The starting design was a 76-residue minibinder that lay against its target, a thioredoxin domain-containing protein from Aureispira, using its first and third helices.

Target sequence: MENIKKTHRIKGFDVKTTKGTNIKFGEGSDKPTLLVLFTTWCSSCLEATPAISNKFKHLKDKINIVGIGREHNAAELEEWSNKEGLSYDLVEDPTRELFHEFANLHVPRMYLINTDGNVTYQDVNWHPLMLEDMEEAINKVLKE

Starting binder sequence: PPPNLNPAEKRRYTRLRYKLGNFLPQVRDAVARFRAAGRSADEIERLYQQAQQALRDADLDAADDLLDRLDDVLDQ

All structures here were modeled, and every verdict on binding is a prediction drawn from them, not a measurement.

On helix 1, the binder's R11, R15 and K19 formed salt bridges with an acidic patch made of the target's D123, D133 and E136. Binder Y18, N22, F23 and Q26 covered target H106, L129 and the stretch from V124 to H127. On helix 3 the charges were reversed: binder D71 and D75 paired with target R109, and D72 with K5. D75 also hydrogen-bonded to the backbone of the target's N104–H106 loop.

Each candidate was compared with the reference, the best design up to that point.

## Candidate 1: R15Q and L74F

With R15Q and L74F, predicted affinity was far lower. Binder R15 had formed a salt bridge with target D133, while L74 only grazed target L105 and H106. Glutamine lacks the charge for that bridge, and phenylalanine adds bulk, but the candidate could not be placed reliably, so neither replacement could be singled out.

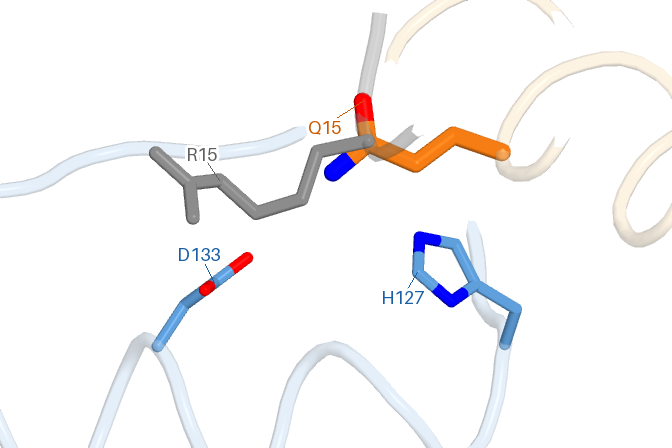
R15Q near target H127 and D133, with the old side chain in gray, the new one in orange and target residues in blue. The close-ups each come from a single predicted structure, whose polar contacts are dashed; the description keeps to bonds found in a majority of the models.

## Candidate 2: R15W and D71H

R15W with D71H ranked far worse. The pair removed charge from each helix: R15 had bridged to target D133, and D71 had bridged to target R109 and hydrogen-bonded to N3. No trustworthy complex emerged, plausibly because neither ring could stand in for the lost charge.

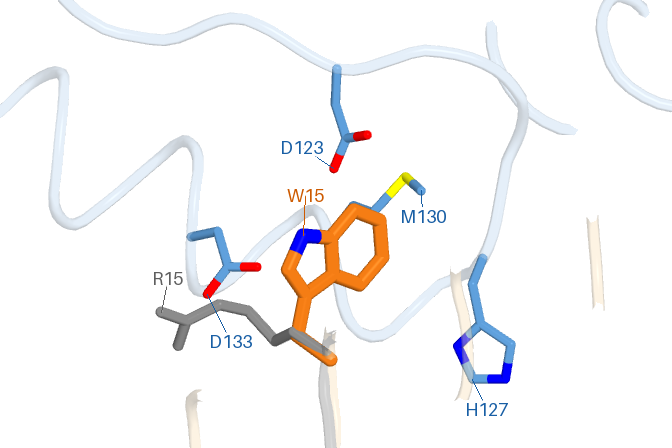
R15W laid onto the earlier design's pose, with target D123, H127, M130 and D133.

## Candidate 3: Y18L and Q26W

The candidate carrying Y18L and Q26W outperformed the reference in silico by a wide margin. Leucine kept the tyrosine's contacts with target H127 and L129. Tryptophan gave up the glutamine's hydrogen bond to target N125 but lay across H106, V124 and N125, probably burying more surface. Binder R15 also gained target H127 and E132, while R11 lost its salt bridges. The credit could not be divided, and both replacements entered the new reference.

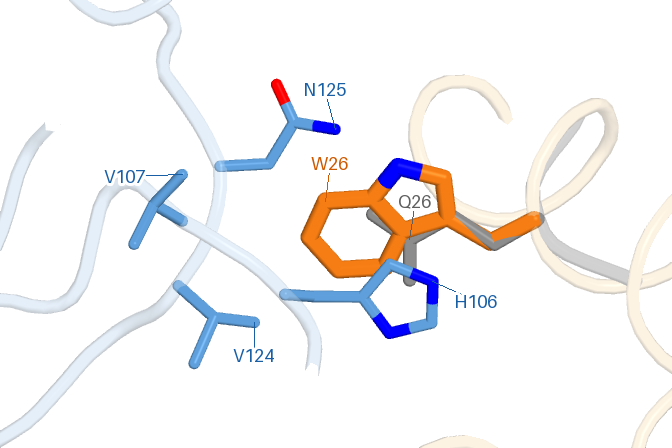
Q26W beside target H106, V107, V124 and N125.

## Candidate 4: W26I and D65T

W26I and D65T were predicted to impair binding severely. Isoleucine still touched target H106 and V124 but no longer reached N125, and the salt bridges from binder R15 to E132 and K19 to D123 disappeared. Position 65 stayed clear of the target, making the lost ring the likelier cause.

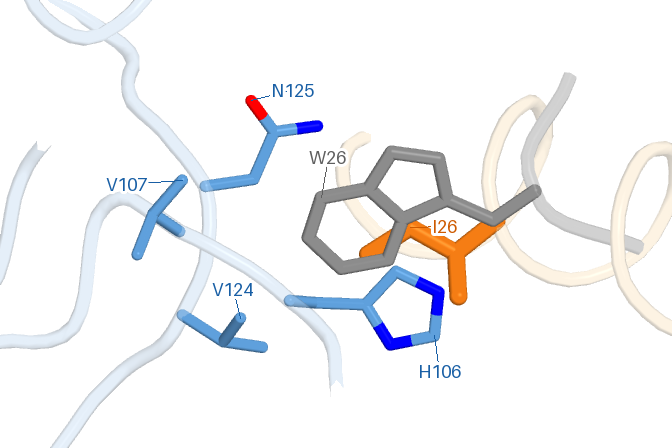
W26I with target H106, V107, V124 and N125.

## Candidate 5: D71N and D75N

Together, D71N and D75N ranked much worse. Both aspartates had paired with target R109, and D75 had accepted hydrogen bonds from the backbone of N104 and L105. Asparagine is nearly the same size but neutral, so the absence of a dependable pose suggested that charge mattered at one or both sites.

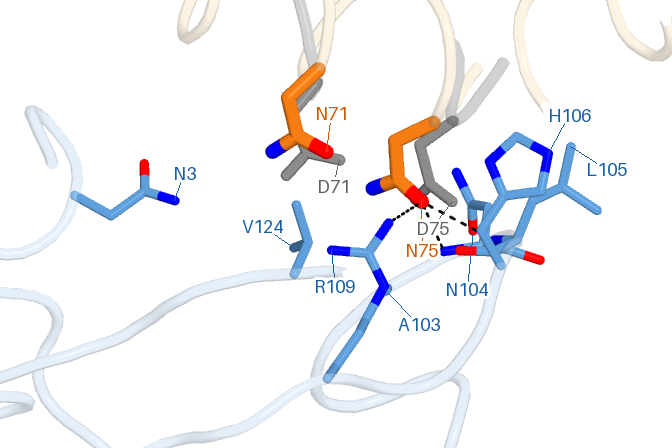
D75N and D71N among target N3, A103, N104, L105, H106, R109 and V124.

## Candidate 6: R15M and N22D

Predicted affinity dropped steeply with R15M and N22D. Binder R15 had bridged to target E132 and D133, and N22 had hydrogen-bonded to N125 and the backbone of W126. The placement became uncertain. Removing a positive charge and adding a negative one probably suited this acidic side of the target poorly.

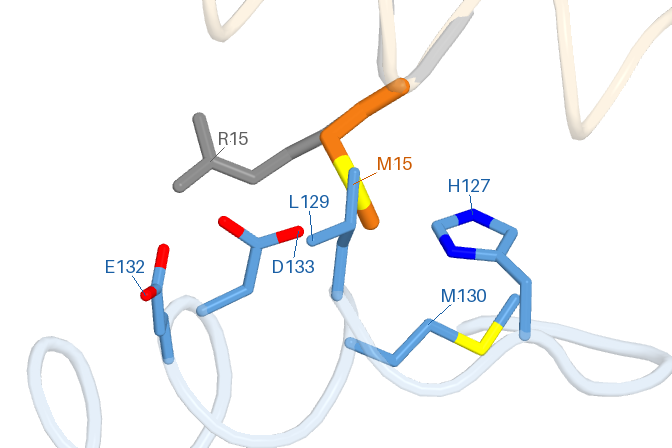
R15M superimposed on the earlier design's pose, near target H127, L129, M130, E132 and D133.

## Candidate 7: R15M and R33A

Paired with R33A, R15M underperformed in silico. Methionine rested against target H127, L129 and M130 but could not keep the arginine's salt bridges, although binder R11 picked up D133. R33 had only brushed target L105. The loss was smaller than in candidate 6, hinting that N22D had carried a cost of its own.

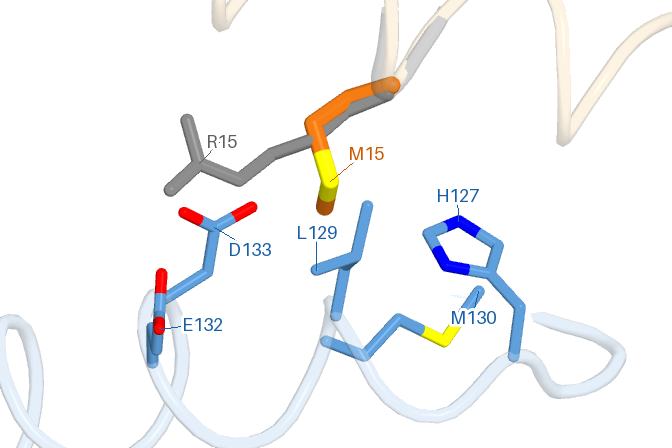
R15M alongside target H127, L129, M130, E132 and D133.

## Candidate 8: W26T and D75Q

W26T and D75Q left the design ranking far worse, with no reliable binding geometry. Threonine is too small to span target H106, V124 and N125 as tryptophan had. Glutamine is longer than aspartate and uncharged, probably a poor match for target R109 and the N104–L105 backbone. Either could have been responsible.

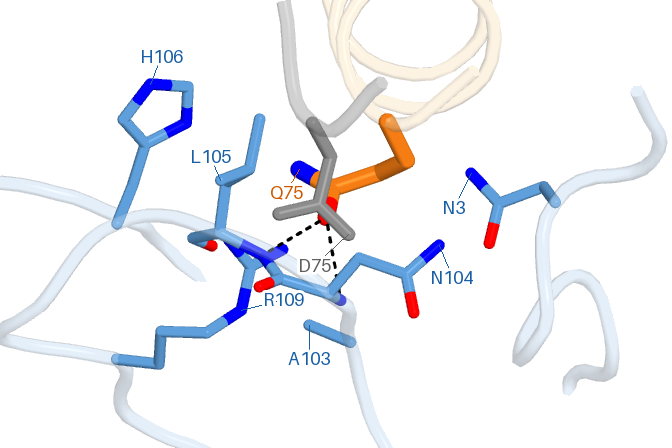
D75Q near target N3, A103, N104, L105, H106 and R109.

## Candidate 9: L18Y and W26M

For L18Y with W26M, predicted affinity was lower. The restored tyrosine added a contact with target M130 and a hydrogen bond to D133. Methionine, like isoleucine before it, missed target N125, and the bridges from binder R15 to E132 and K19 to D123 vanished again. The extra contacts at position 18 apparently did not make up for these losses.

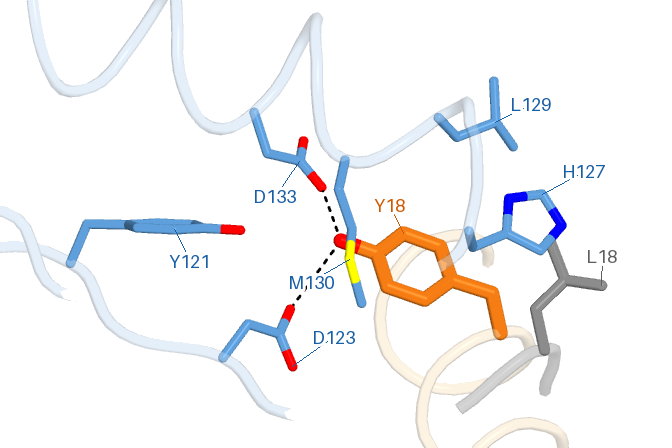
L18Y with target Y121, D123, H127, L129, M130 and D133.

## Candidate 10: R15L and D71Y

R15L combined with D71Y underperformed badly in silico. Leucine touched only target M130, abandoning the arginine's partners, including E132 and D133. Tyrosine lay against target H106, R109 and V124 and hydrogen-bonded to R109, but neither it nor binder D75 now formed a salt bridge there. Neutral contacts seemed a poor substitute for charge pairs.

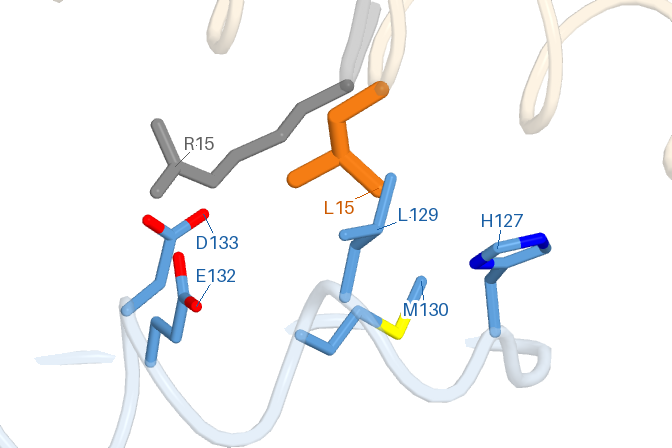
R15L beside target H127, L129, M130, E132 and D133.

## Candidate 11: W26S and A62I

The replacements W26S and A62I were predicted to impair binding greatly. Binder A62 had made no lasting contact with the target, whereas W26 had covered H106, V124 and N125. The complex could not be modeled with confidence, most plausibly because a small, polar serine left that surface bare.

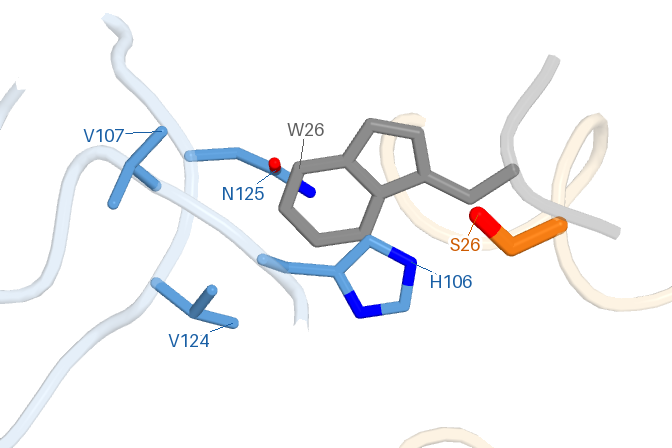
W26S with target H106, V107, V124 and N125.

## Candidate 12: N22Q and L74A

N22Q with L74A ranked worse. The longer glutamine kept the hydrogen bond to the backbone of target W126, but the backbone hydrogen bond involving N125 was lost. Alanine gave up the leucine's light touch on target H106, and binder D71 slipped off V124. A looser fit at either site could have contributed.

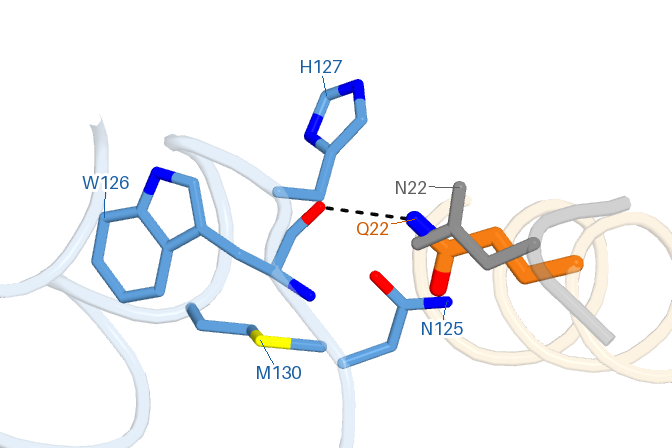
N22Q next to target N125, W126, H127 and M130.

## Candidate 13: K19R and R33Q

Predicted affinity fell with K19R and R33Q. Lysine had formed a salt bridge with target D123, but arginine, despite its equal charge, only skimmed Q122 and D123. Binder R15 also lost its bridges to E132 and D133. Position 33 gave up just a faint contact with target L105, so the bulkier arginine may have unsettled helix 1.

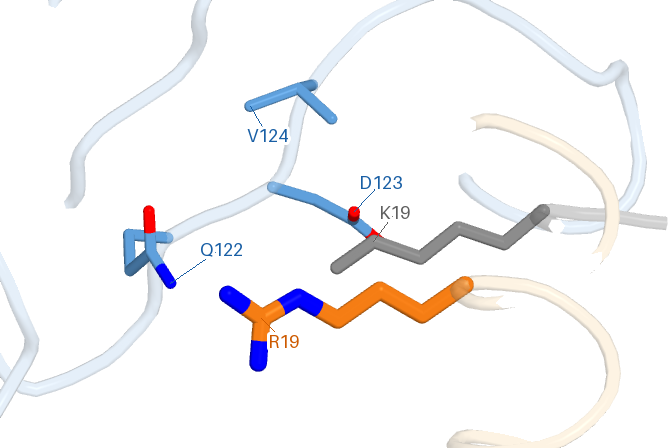
K19R near target Q122, D123 and V124.

## Candidate 14: N22S and R33I

N22S and R33I ranked about level with the reference and were not kept. Serine preserved the contact and backbone hydrogen bond with target N125 but lost the bond to W126, and isoleucine stayed off the target. Binder R11 regained its bridges to D133 and E136, perhaps compensating. The W126 bond and R33 both looked dispensable.

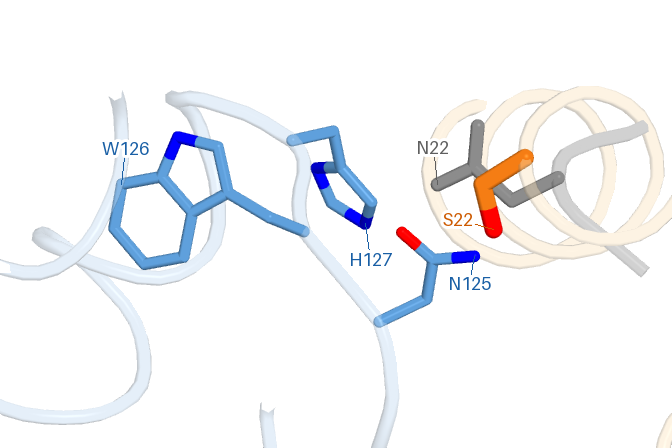
N22S beside target N125, W126 and H127.

## Candidate 15: F23Y and A62F

The F23Y and A62F candidate underperformed in silico. Tyrosine kept the phenylalanine's contact with target V124 and added N125, while binder N22 lost its packing against N125 and D75 its bridge to R109. The added hydroxyl may have crowded the site, though an indirect effect of F62, away from the target, remained possible.

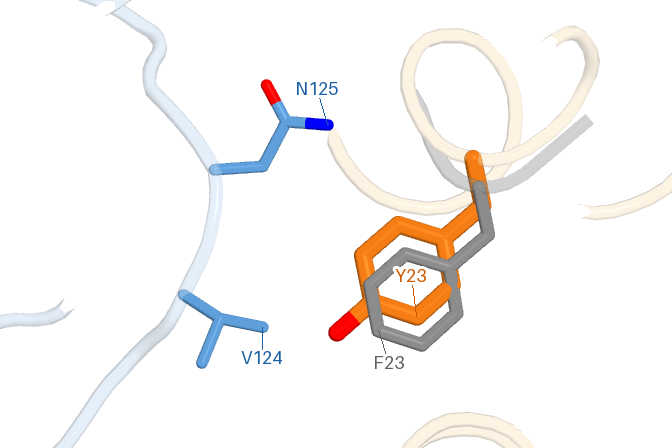
F23Y against target V124 and N125.

## Candidate 16: A30Y and D68E

A30Y and D68E were predicted to improve binding. Neither position held a persistent contact with the target, in the reference or afterward. Elsewhere, binder R11 regained salt bridges with D133 and E136, while R15 left H127 and D71 left V124. The R11 bridges had also appeared in candidate 14 without a gain, so the contacts did not explain the result. This candidate became the reference.

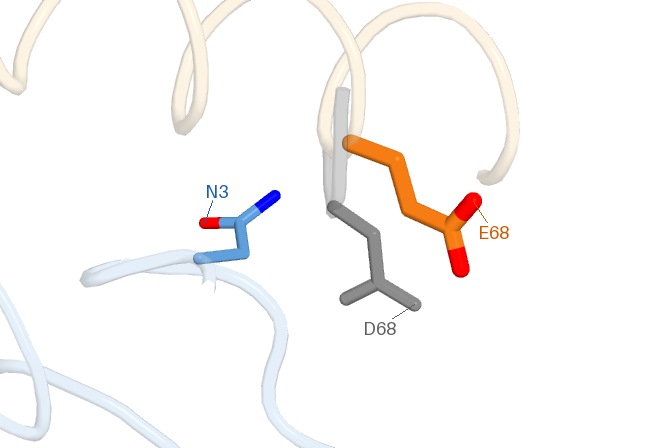
D68E shown with target N3.

## Candidate 17: L18F and A41V

With L18F and A41V, the design ranked worse than the updated reference. Leucine had touched target H127 and L129, but phenylalanine kept only H127, and binder R15 lost its bridge to E132. Position 41 sat in a loop clear of the target, pointing to the rigid ring as the poorer fit.

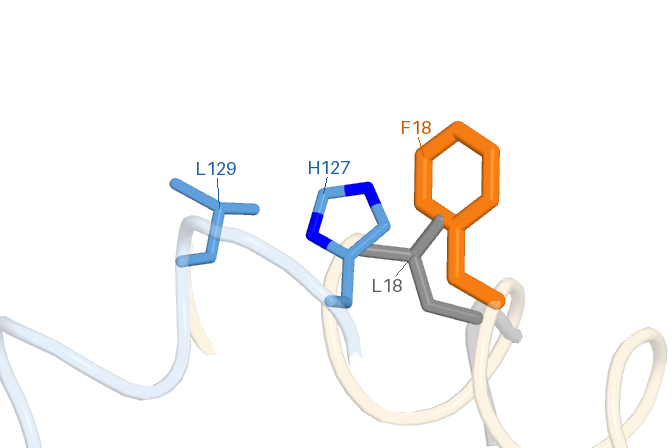
L18F near target H127 and L129.

## Candidate 18: L18F and L24V

L18F with L24V had lower predicted affinity. Position 24 did not engage the target, and once more F18 missed target L129 while binder R15 lost E132. The same losses alongside a different companion replacement strengthened the inference that phenylalanine was responsible.

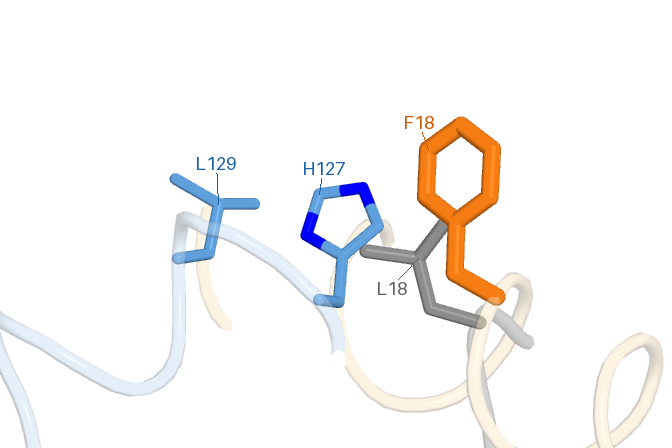
L18F shown with target H127 and L129.

## The resulting design

The best design was candidate 16, carrying Y18L, Q26W, A30Y and D68E. It ranked far better than the start, and its interface was predicted with confidence.

Final binder sequence: PPPNLNPAEKRRYTRLRLKLGNFLPWVRDYVARFRAAGRSADEIERLYQQAQQALRDADLDAADDLLERLDDVLDQ

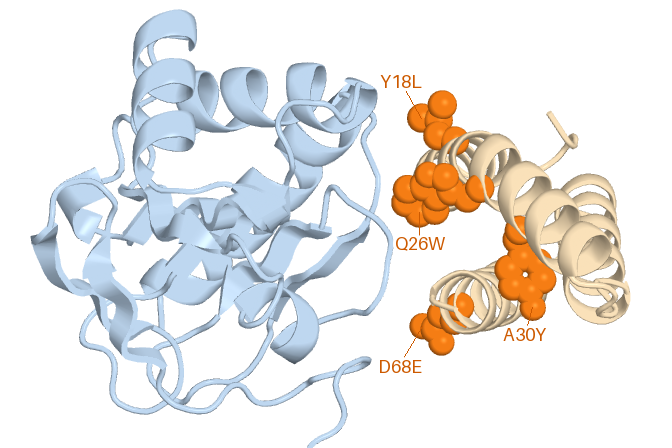
The whole final complex, with the target in pale blue, the binder in pale orange and side chains that differ from the start as orange spheres.

## What the target wanted

The predictions favored positive charges on helix 1 facing the target's acidic patch: arginine at binder position 15 for E132 and D133, and lysine at 19 for D123, with R11 a less constant partner for D133 and E136. Alongside them, they favored leucine at 18 against target H127 and L129, a small neutral polar residue at 22 beside N125, phenylalanine at 23 on V124, and a broad tryptophan ring at 26 across H106, V124 and N125.

On helix 3, they favored keeping the aspartates. In the final model, binder D75 held the backbone of target N104 and L105, and D72, never varied, paired with K5. D71 and D75 had bridged to R109 in earlier models, though those bridges were not among the final contacts.

Most of these preferences were inferred from paired replacements. With that caution, the predictions argued against neutralizing binder positions 15, 71 or 75, shrinking W26, placing an aromatic ring at 18, enlarging K19 or F23, and putting an acidic or longer side chain at 22.